# Shaping a nanobody against a cacao TF-B3 domain protein

An arginine near the start of the target chain offers a positive charge at a site otherwise made of strand edges, loops and several leucines. The target is a TF-B3 domain-containing protein from Theobroma cacao, possibly just one domain of it, and the binder is a nanobody. All structures and effects on binding here are a model's predictions, not measurements.

Target sequence: MREVFVKKVSTVKDKEKGLRISSKEGNLDLLPKGNCELRVQSESGELDLELIQADGDSCIIRGKGWRDFIRHYDLGATVTLYLDDNGSYKLQAGI

Starting nanobody: QVQLVESGGGLVQPGGSLRLSCAASRSIEGLLRVGWYRQAPGKERESVASHFLGASASYADSVKGRFTISRDNAKNTVYLQMNSLKPEDTAVYYCTTFSLASEEESWGQGTQVTVSS

Modelled complex:
Amino acid sequence: MREVFVKKVSTVKDKEKGLRISSKEGNLDLLPKGNCELRVQSESGELDLELIQADGDSCIIRGKGWRDFIRHYDLGATVTLYLDDNGSYKLQAGI
Amino acid sequence: QVQLVESGGGLVQPGGSLRLSCAASRSIEGLLRVGWYRQAPGKERESVASHFLGASASYADSVKGRFTISRDNAKNTVYLQMNSLKPEDTAVYYCTTFSLASEEESWGQGTQVTVSS
């Protein structure tokens, strides 16, 4: 499995409005460069995340799937996105 | 190495349709990304449509709702269905892929699309 990004959720805004990811947090070449839905596997099952292209080389993970996932975790949780050898995305969070 | 050959370009009237095909020399099932770029004379190459495994397709704003990218894994072929064509769609269209296993990007040689009355 490859790490796509690792980022701490630090604010209520990160949970409610979305988590911004830049090249500091991961390898963004492993993510779509345009706006789309990203299907991820998680402990709570399969989710669709809204991926929004942001300024520079950054993007935002947001939407109902993001909020449904992240509501189970407190601020300070670290979110990791993995990509397996079959091209499937896996989303995890923890302290 | 994946070799890509585009076909299906041509001359079409405004409002018409074309279907571009991109035949791959190897299986496309393991390709993380497939996509279409275009380049008009005197302009920079721009992304038109892209599809990552595990994601929905993404499109340039100028083609959204008119163009559809698809894959046919059985035929090792990527398609671009282009509807409601406009003169500003005139360009050479390039197929592109990215292999996750080899981390290599591949490009076809392009096919000309000309939209004029």

Residues are numbered sequentially along each chain, without an antibody numbering scheme. Initially, the binder's CDR2 pairs backbone to backbone with the target strand from Glu37 to Arg39, CDR3 meets target Arg2, and both CDR1 and CDR3 touch target Leu83. Each step changes the parent sequence, the best design so far.

## Step 1: G54D

Binder Gly54, in CDR2, makes a backbone hydrogen bond with target Arg39. What happens with aspartate here?

Prediction: The change is very harmful, leaving no reliable bound arrangement. Despite the nearby arginine, a short, charged side chain may be costly to bury beside the paired strands.

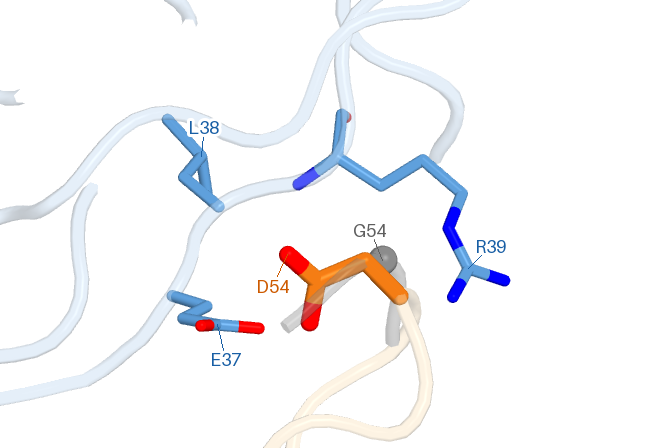
G54D overlaid on the parent's pose near target Glu37, Leu38 and Arg39, with the old residue gray, the new orange and the target blue. Throughout, dashed lines are the polar contacts of just the one model drawn; the text follows the consensus of the predictions, so the two can differ.

## Step 2: F52I

Binder Phe52, in CDR2, rests against target Leu31 and Pro32. Can isoleucine take its place?

Prediction: Isoleucine is strongly harmful, and the model cannot place the binder with confidence. Its branching close to the backbone may fit poorly here.

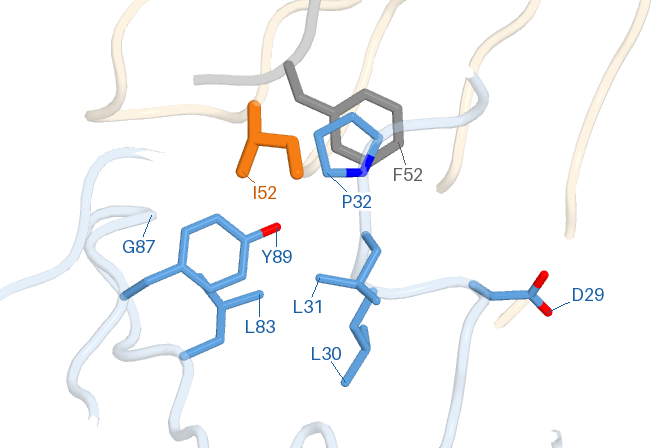
F52I with target Leu31, Pro32 and their neighbours.

## Step 3: L53V

Binder Leu53, in CDR2, only grazes target Asn86, Gly87 and Tyr89. Does shortening it to valine matter?

Prediction: It is very harmful, and the docking becomes uncertain. Such light contacts do not explain why; leucine may support the loop's shape.

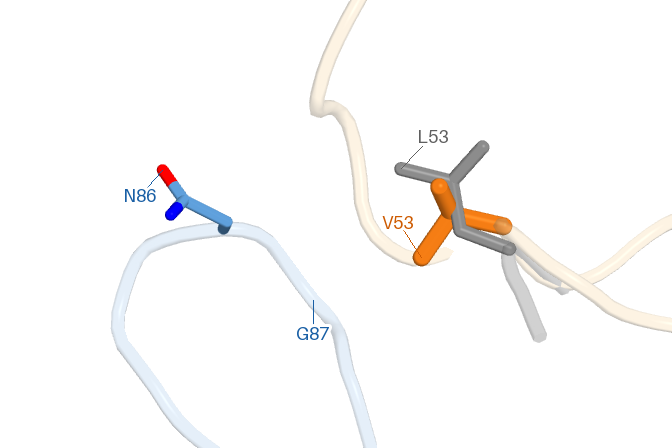
L53V overlaid on the parent's pose beside target Asn86 and Gly87.

## Step 4: G54Q

Binder Gly54 holds target Arg39 through backbone alone. What does glutamine do?

Prediction: Glutamine is helpful. It keeps the backbone bond and adds packing against target Tyr89, probably because a flexible, neutral side chain can reach the ring. G54Q joins the parent sequence.

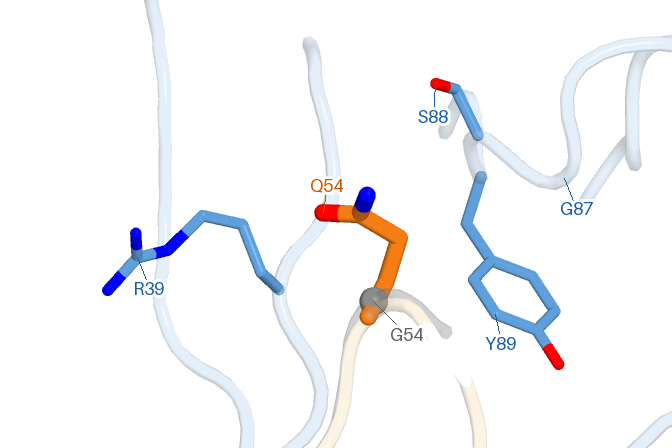
G54Q with target Arg39, Gly87, Ser88 and Tyr89.

## Step 5: S56A

Binder Ser56, in CDR2, hydrogen-bonds to the backbone of target Glu37 through both its own backbone and its hydroxyl. Will alanine serve?

Prediction: The substitution is severely harmful, with no dependable complex. Alanine lacks the hydroxyl, which likely helps fasten the strands together.

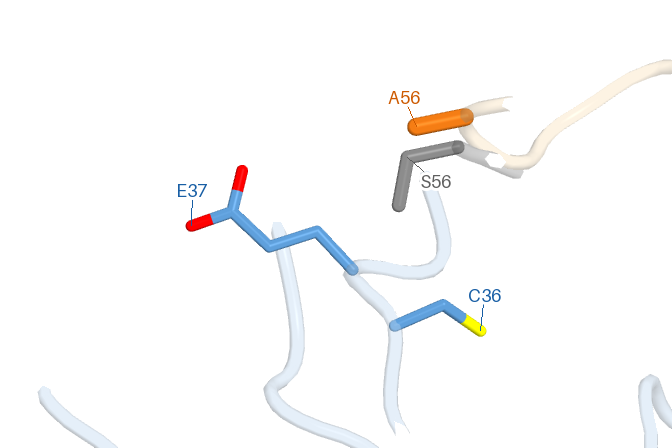
S56A beside target Cys36 and Glu37.

## Step 6: L100P

Binder Leu100, in CDR3, makes a backbone hydrogen bond to target Arg2 and lies against Arg2, Leu83 and Asp85. How does proline fare?

Prediction: Proline is harmful. It retains the hydrogen bond and Leu83 contact but stops packing on Arg2 and Asp85. Elsewhere, binder Leu32 gains target Leu30 and Tyr89, binder Leu53 gains target Gly87, and binder Ser58 leaves target Gly34. The gains apparently cannot replace leucine's reach.

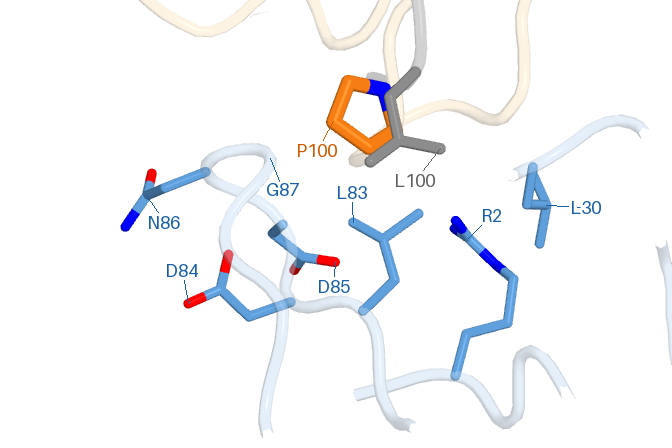
L100P near target Arg2, Leu83 and Asp85.

## Step 7: E103R

Binder Glu103, in CDR3, lies against target Arg2 and forms a salt bridge with it. What follows from switching to arginine?

Prediction: The reversal is very harmful, and no convincing pose remains. It probably turns attraction to Arg2 into repulsion.

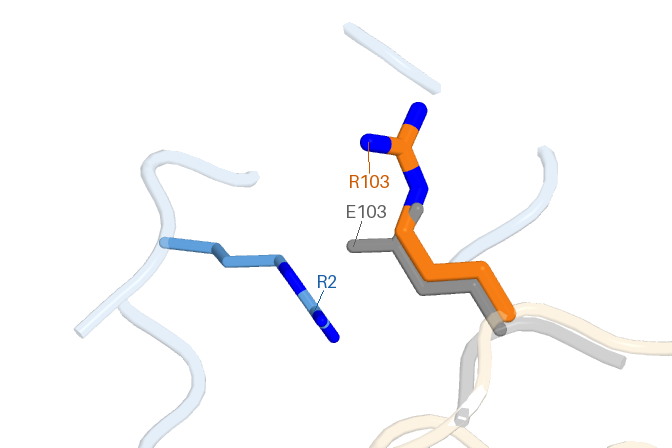
E103R overlaid on the parent's pose beside target Arg2.

## Step 8: Q54W

Binder Gln54 bonds to the backbone of target Arg39 and leans on Tyr89. How does tryptophan compare?

Prediction: Tryptophan is strongly harmful, leaving the binder's placement unresolved. Its rigid rings may be too bulky for a space that accepts glycine or glutamine.

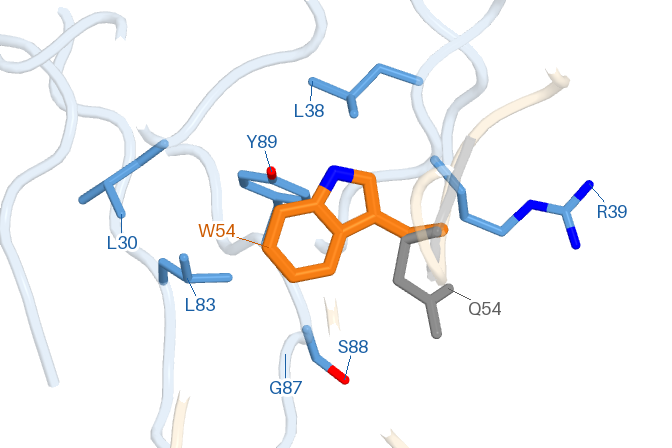
Q54W overlaid on the parent's pose near target Leu38, Arg39 and Tyr89.

## Step 9: F52Y

Binder Phe52 contacts target Leu31 and Pro32. What does tyrosine's extra hydroxyl do?

Prediction: The change is harmless but brings no clear gain, so the parent keeps phenylalanine. Tyrosine preserves the packing and hydrogen-bonds to the backbone of target Asp29 and Leu31. Those bonds may only repay the cost of taking the hydroxyl out of water.

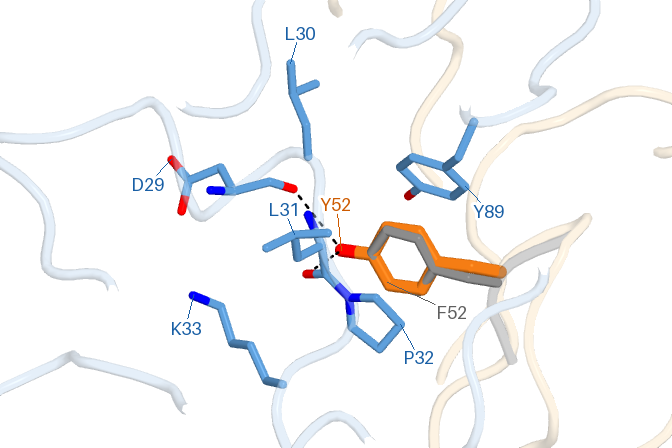
F52Y with target Asp29, Leu31, Pro32 and nearby residues.

## Step 10: A55V + L100N

Binder Ala55, in CDR2, sits against target Leu38, while binder Leu100 touches target Arg2, Leu83 and Asp85. What do valine and asparagine do together?

Prediction: The pair is very harmful and yields no trustworthy pose. Valine may crowd the strand, or asparagine may lose nonpolar packing; their effects cannot be separated.

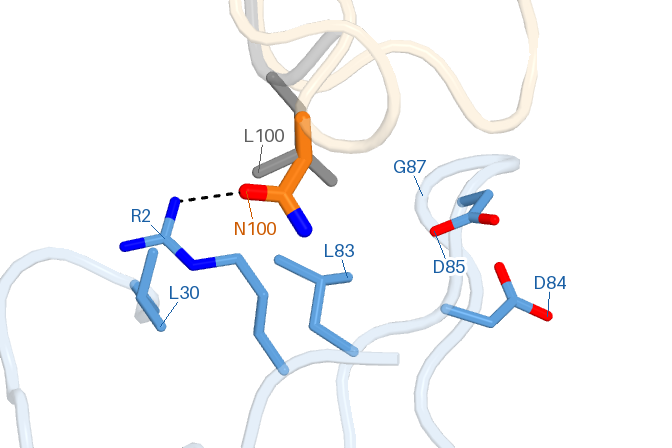
L100N, one of the paired changes, near target Arg2, Leu83 and Asp85.

## Step 11: L32V

Binder Leu32, in CDR1, rests on target Leu83. Is valine an adequate substitute?

Prediction: Shortening this side chain is severely harmful, and the model finds no settled complex. Valine probably falls short of the hydrophobic contact.

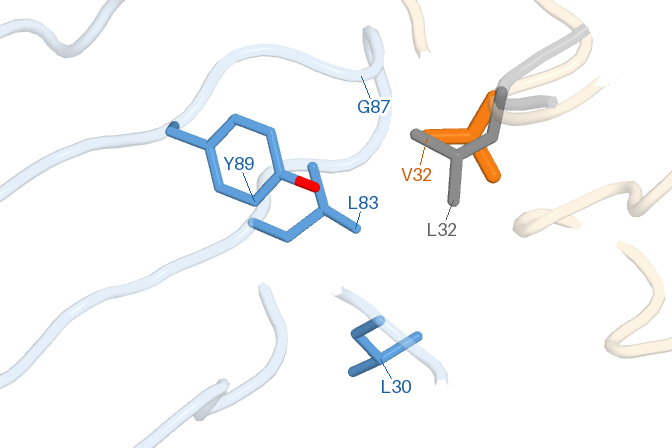
L32V with target Leu30, Leu83, Gly87 and Tyr89.

## Step 12: L53S + L100E

Binder Leu53 brushes target Asn86 and Gly87, and binder Leu100 contacts target Arg2, Leu83 and Asp85. What if they become serine and glutamate?

Prediction: Together they are very harmful, leaving the docking in doubt. Serine might weaken the loop, and glutamate might be repelled by Asp85, but neither is tested alone.

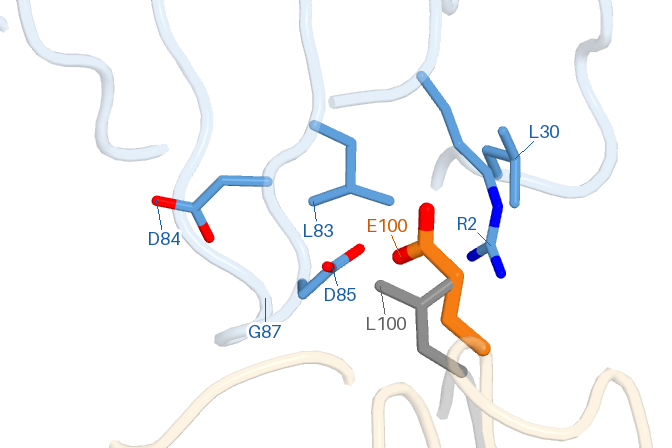
L100E, one of the paired changes, overlaid on the parent's pose near target Arg2, Leu83 and Asp85.

## Step 13: A55W

Binder Ala55 presents a methyl group to target Leu38. What happens with tryptophan?

Prediction: The larger residue is strongly harmful, with no credible bound arrangement. There is probably too little room between the paired strands.

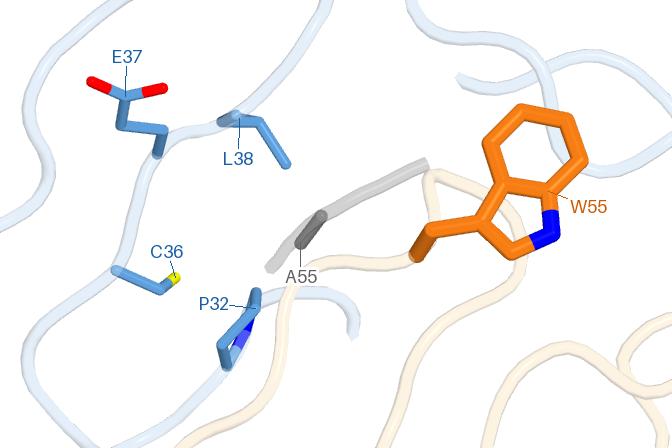
A55W overlaid on the parent's pose near target Pro32, Cys36, Glu37 and Leu38.

## Step 14: F52D + S56T

Binder Phe52 covers target Leu31 and Pro32, and binder Ser56 bonds to the backbone of target Glu37. How do aspartate and threonine fare?

Prediction: This combination is very harmful, and the binder cannot be placed reliably. Threonine keeps a hydroxyl, so a charge against the nonpolar patch is the likelier cause, though this step cannot establish it.

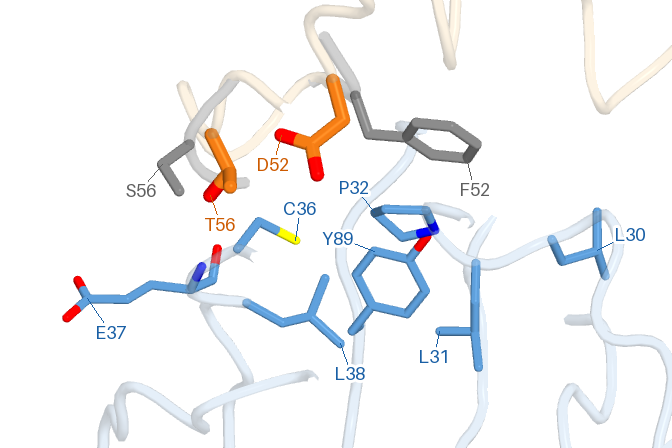
F52D + S56T overlaid on the parent's pose near target Leu31, Pro32 and Glu37.

## Step 15: A55K + A57M

In CDR2, binder Ala55 meets target Leu38, and binder Ala57 skims target Asn35 and Cys36. What do lysine and methionine bring?

Prediction: They are severely harmful as a pair, giving no clear docking. Either long side chain could disrupt the strand pairing, and lysine also brings charge toward Leu38.

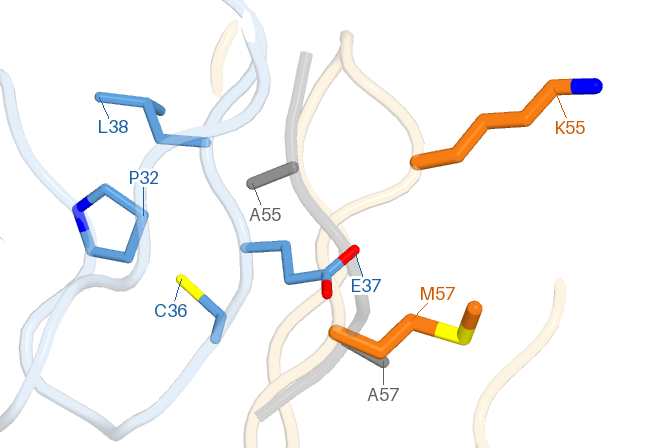
A55K + A57M overlaid on the parent's pose near target Pro32, Cys36, Glu37 and Leu38.

## Step 16: L53F

Binder Leu53 lightly touches target Asn86 and Gly87. Does phenylalanine suit this spot?

Prediction: The ring is very harmful, and confidence in the pose is lost. The contacts again offer little explanation, but together with valine this suggests that leucine's particular shape matters.

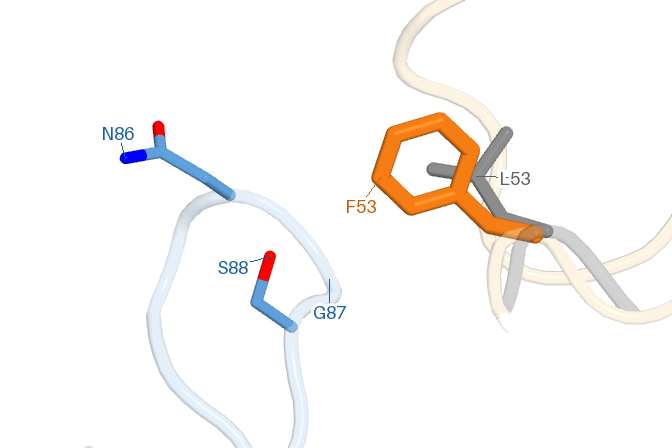
L53F beside target Asn86, Gly87 and Ser88.

## Step 17: S56T + A101E

Binder Ser56 bonds to the backbone of target Glu37, while binder Ala101, in CDR3, has no consistent target contact. What do threonine and glutamate do?

Prediction: The pair is helpful, and both enter the parent sequence. Thr56 preserves the bonds to Glu37, and Glu101 finds no lasting partner. Binder Leu32 gains packing on target Leu30, and binder Ser58 bonds to the backbone of target Lys33. Threonine may steady the strand, but neither change can be credited alone.

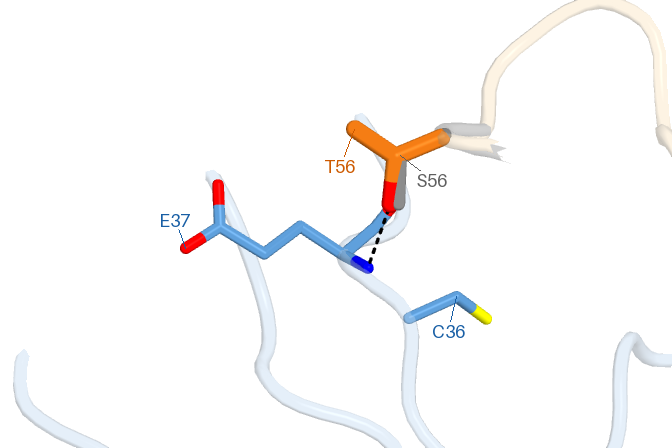
S56T, one of the paired changes, beside target Cys36 and Glu37.

## Step 18: F98W

Binder Phe98, in CDR3, lies against target Leu30. What is the effect of tryptophan?

Prediction: The change is harmful and is not kept. Tryptophan still touches Leu30, but binder Ser58 loses its bond to target Lys33. The larger ring may shift the binder without gaining a partner.

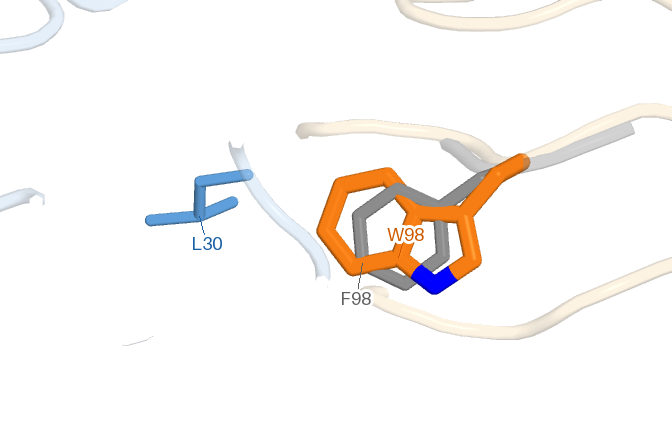
F98W beside target Leu30.

## Step 19: F52N

Binder Phe52 now rests on target Leu30, Leu31 and Pro32. How does asparagine compare?

Prediction: Asparagine is helpful and is carried forward. It gives up the leucines, keeps Pro32 and hydrogen-bonds to target Tyr89. Binder Arg33, in CDR1, now bonds to the backbone of target Asp29 and Leu31, although it nears the like-charged target Lys33, and binder Ser58 loses its bond to that lysine. Removing the ring may admit Arg33. Small size alone seems insufficient, given isoleucine and aspartate in earlier parents, so the neutral amide probably matters.

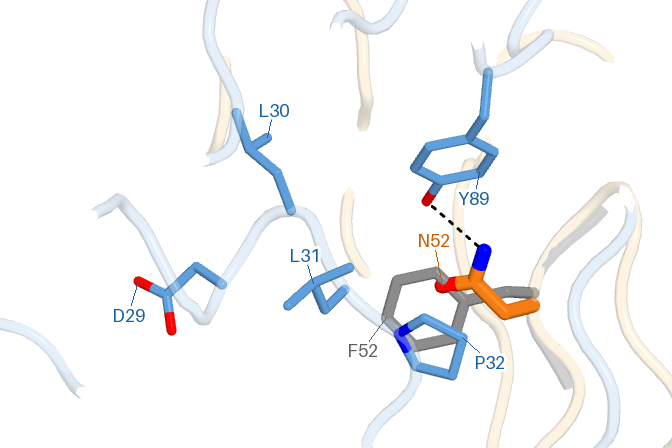
F52N with target Asp29, Leu30, Leu31, Pro32 and Tyr89.

## The resulting design

The best design carries F52N + G54Q + S56T + A101E. It is predicted to be far better than the start, with a confidently modelled interface.

Final nanobody: QVQLVESGGGLVQPGGSLRLSCAASRSIEGLLRVGWYRQAPGKERESVASHNLQATASYADSVKGRFTISRDNAKNTVYLQMNSLKPEDTAVYYCTTFSLESEEESWGQGTQVTVSS

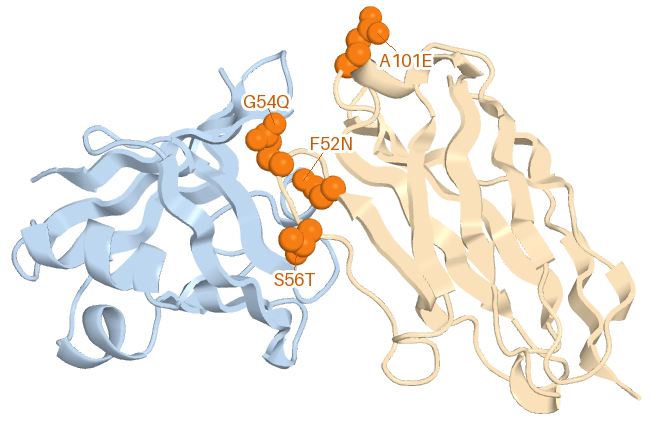
The final complex, with the target pale blue, the binder pale orange and side chains that differ from the start as orange spheres.

## What this target wants from a binder

The predictions favor a CDR2 paired with the target's Glu37 to Arg39 strand. On the binder, that means flexible, neutral glutamine at 54 reaching target Tyr89, small alanine at 55 against target Leu38, and a hydroxyl at 56 for the Glu37 backbone. Leucine is preferred at 53 despite its light contact. At 52, aromatic rings are accommodated, but asparagine does best, bonding to Tyr89 while binder Arg33 engages the target backbone.

They also favor nonpolar cover for target Leu30 and Leu83 from binder Leu32, Phe98 and Leu100, and a negative charge at binder 103 opposite target Arg2.

The changes they disfavor are tryptophan at binder 54, 55 or 98, aspartate at 54, isoleucine at 52, valine or phenylalanine at 53, shorter side chains at 32 or 100, loss of the hydroxyl at 56, and a positive charge at 103.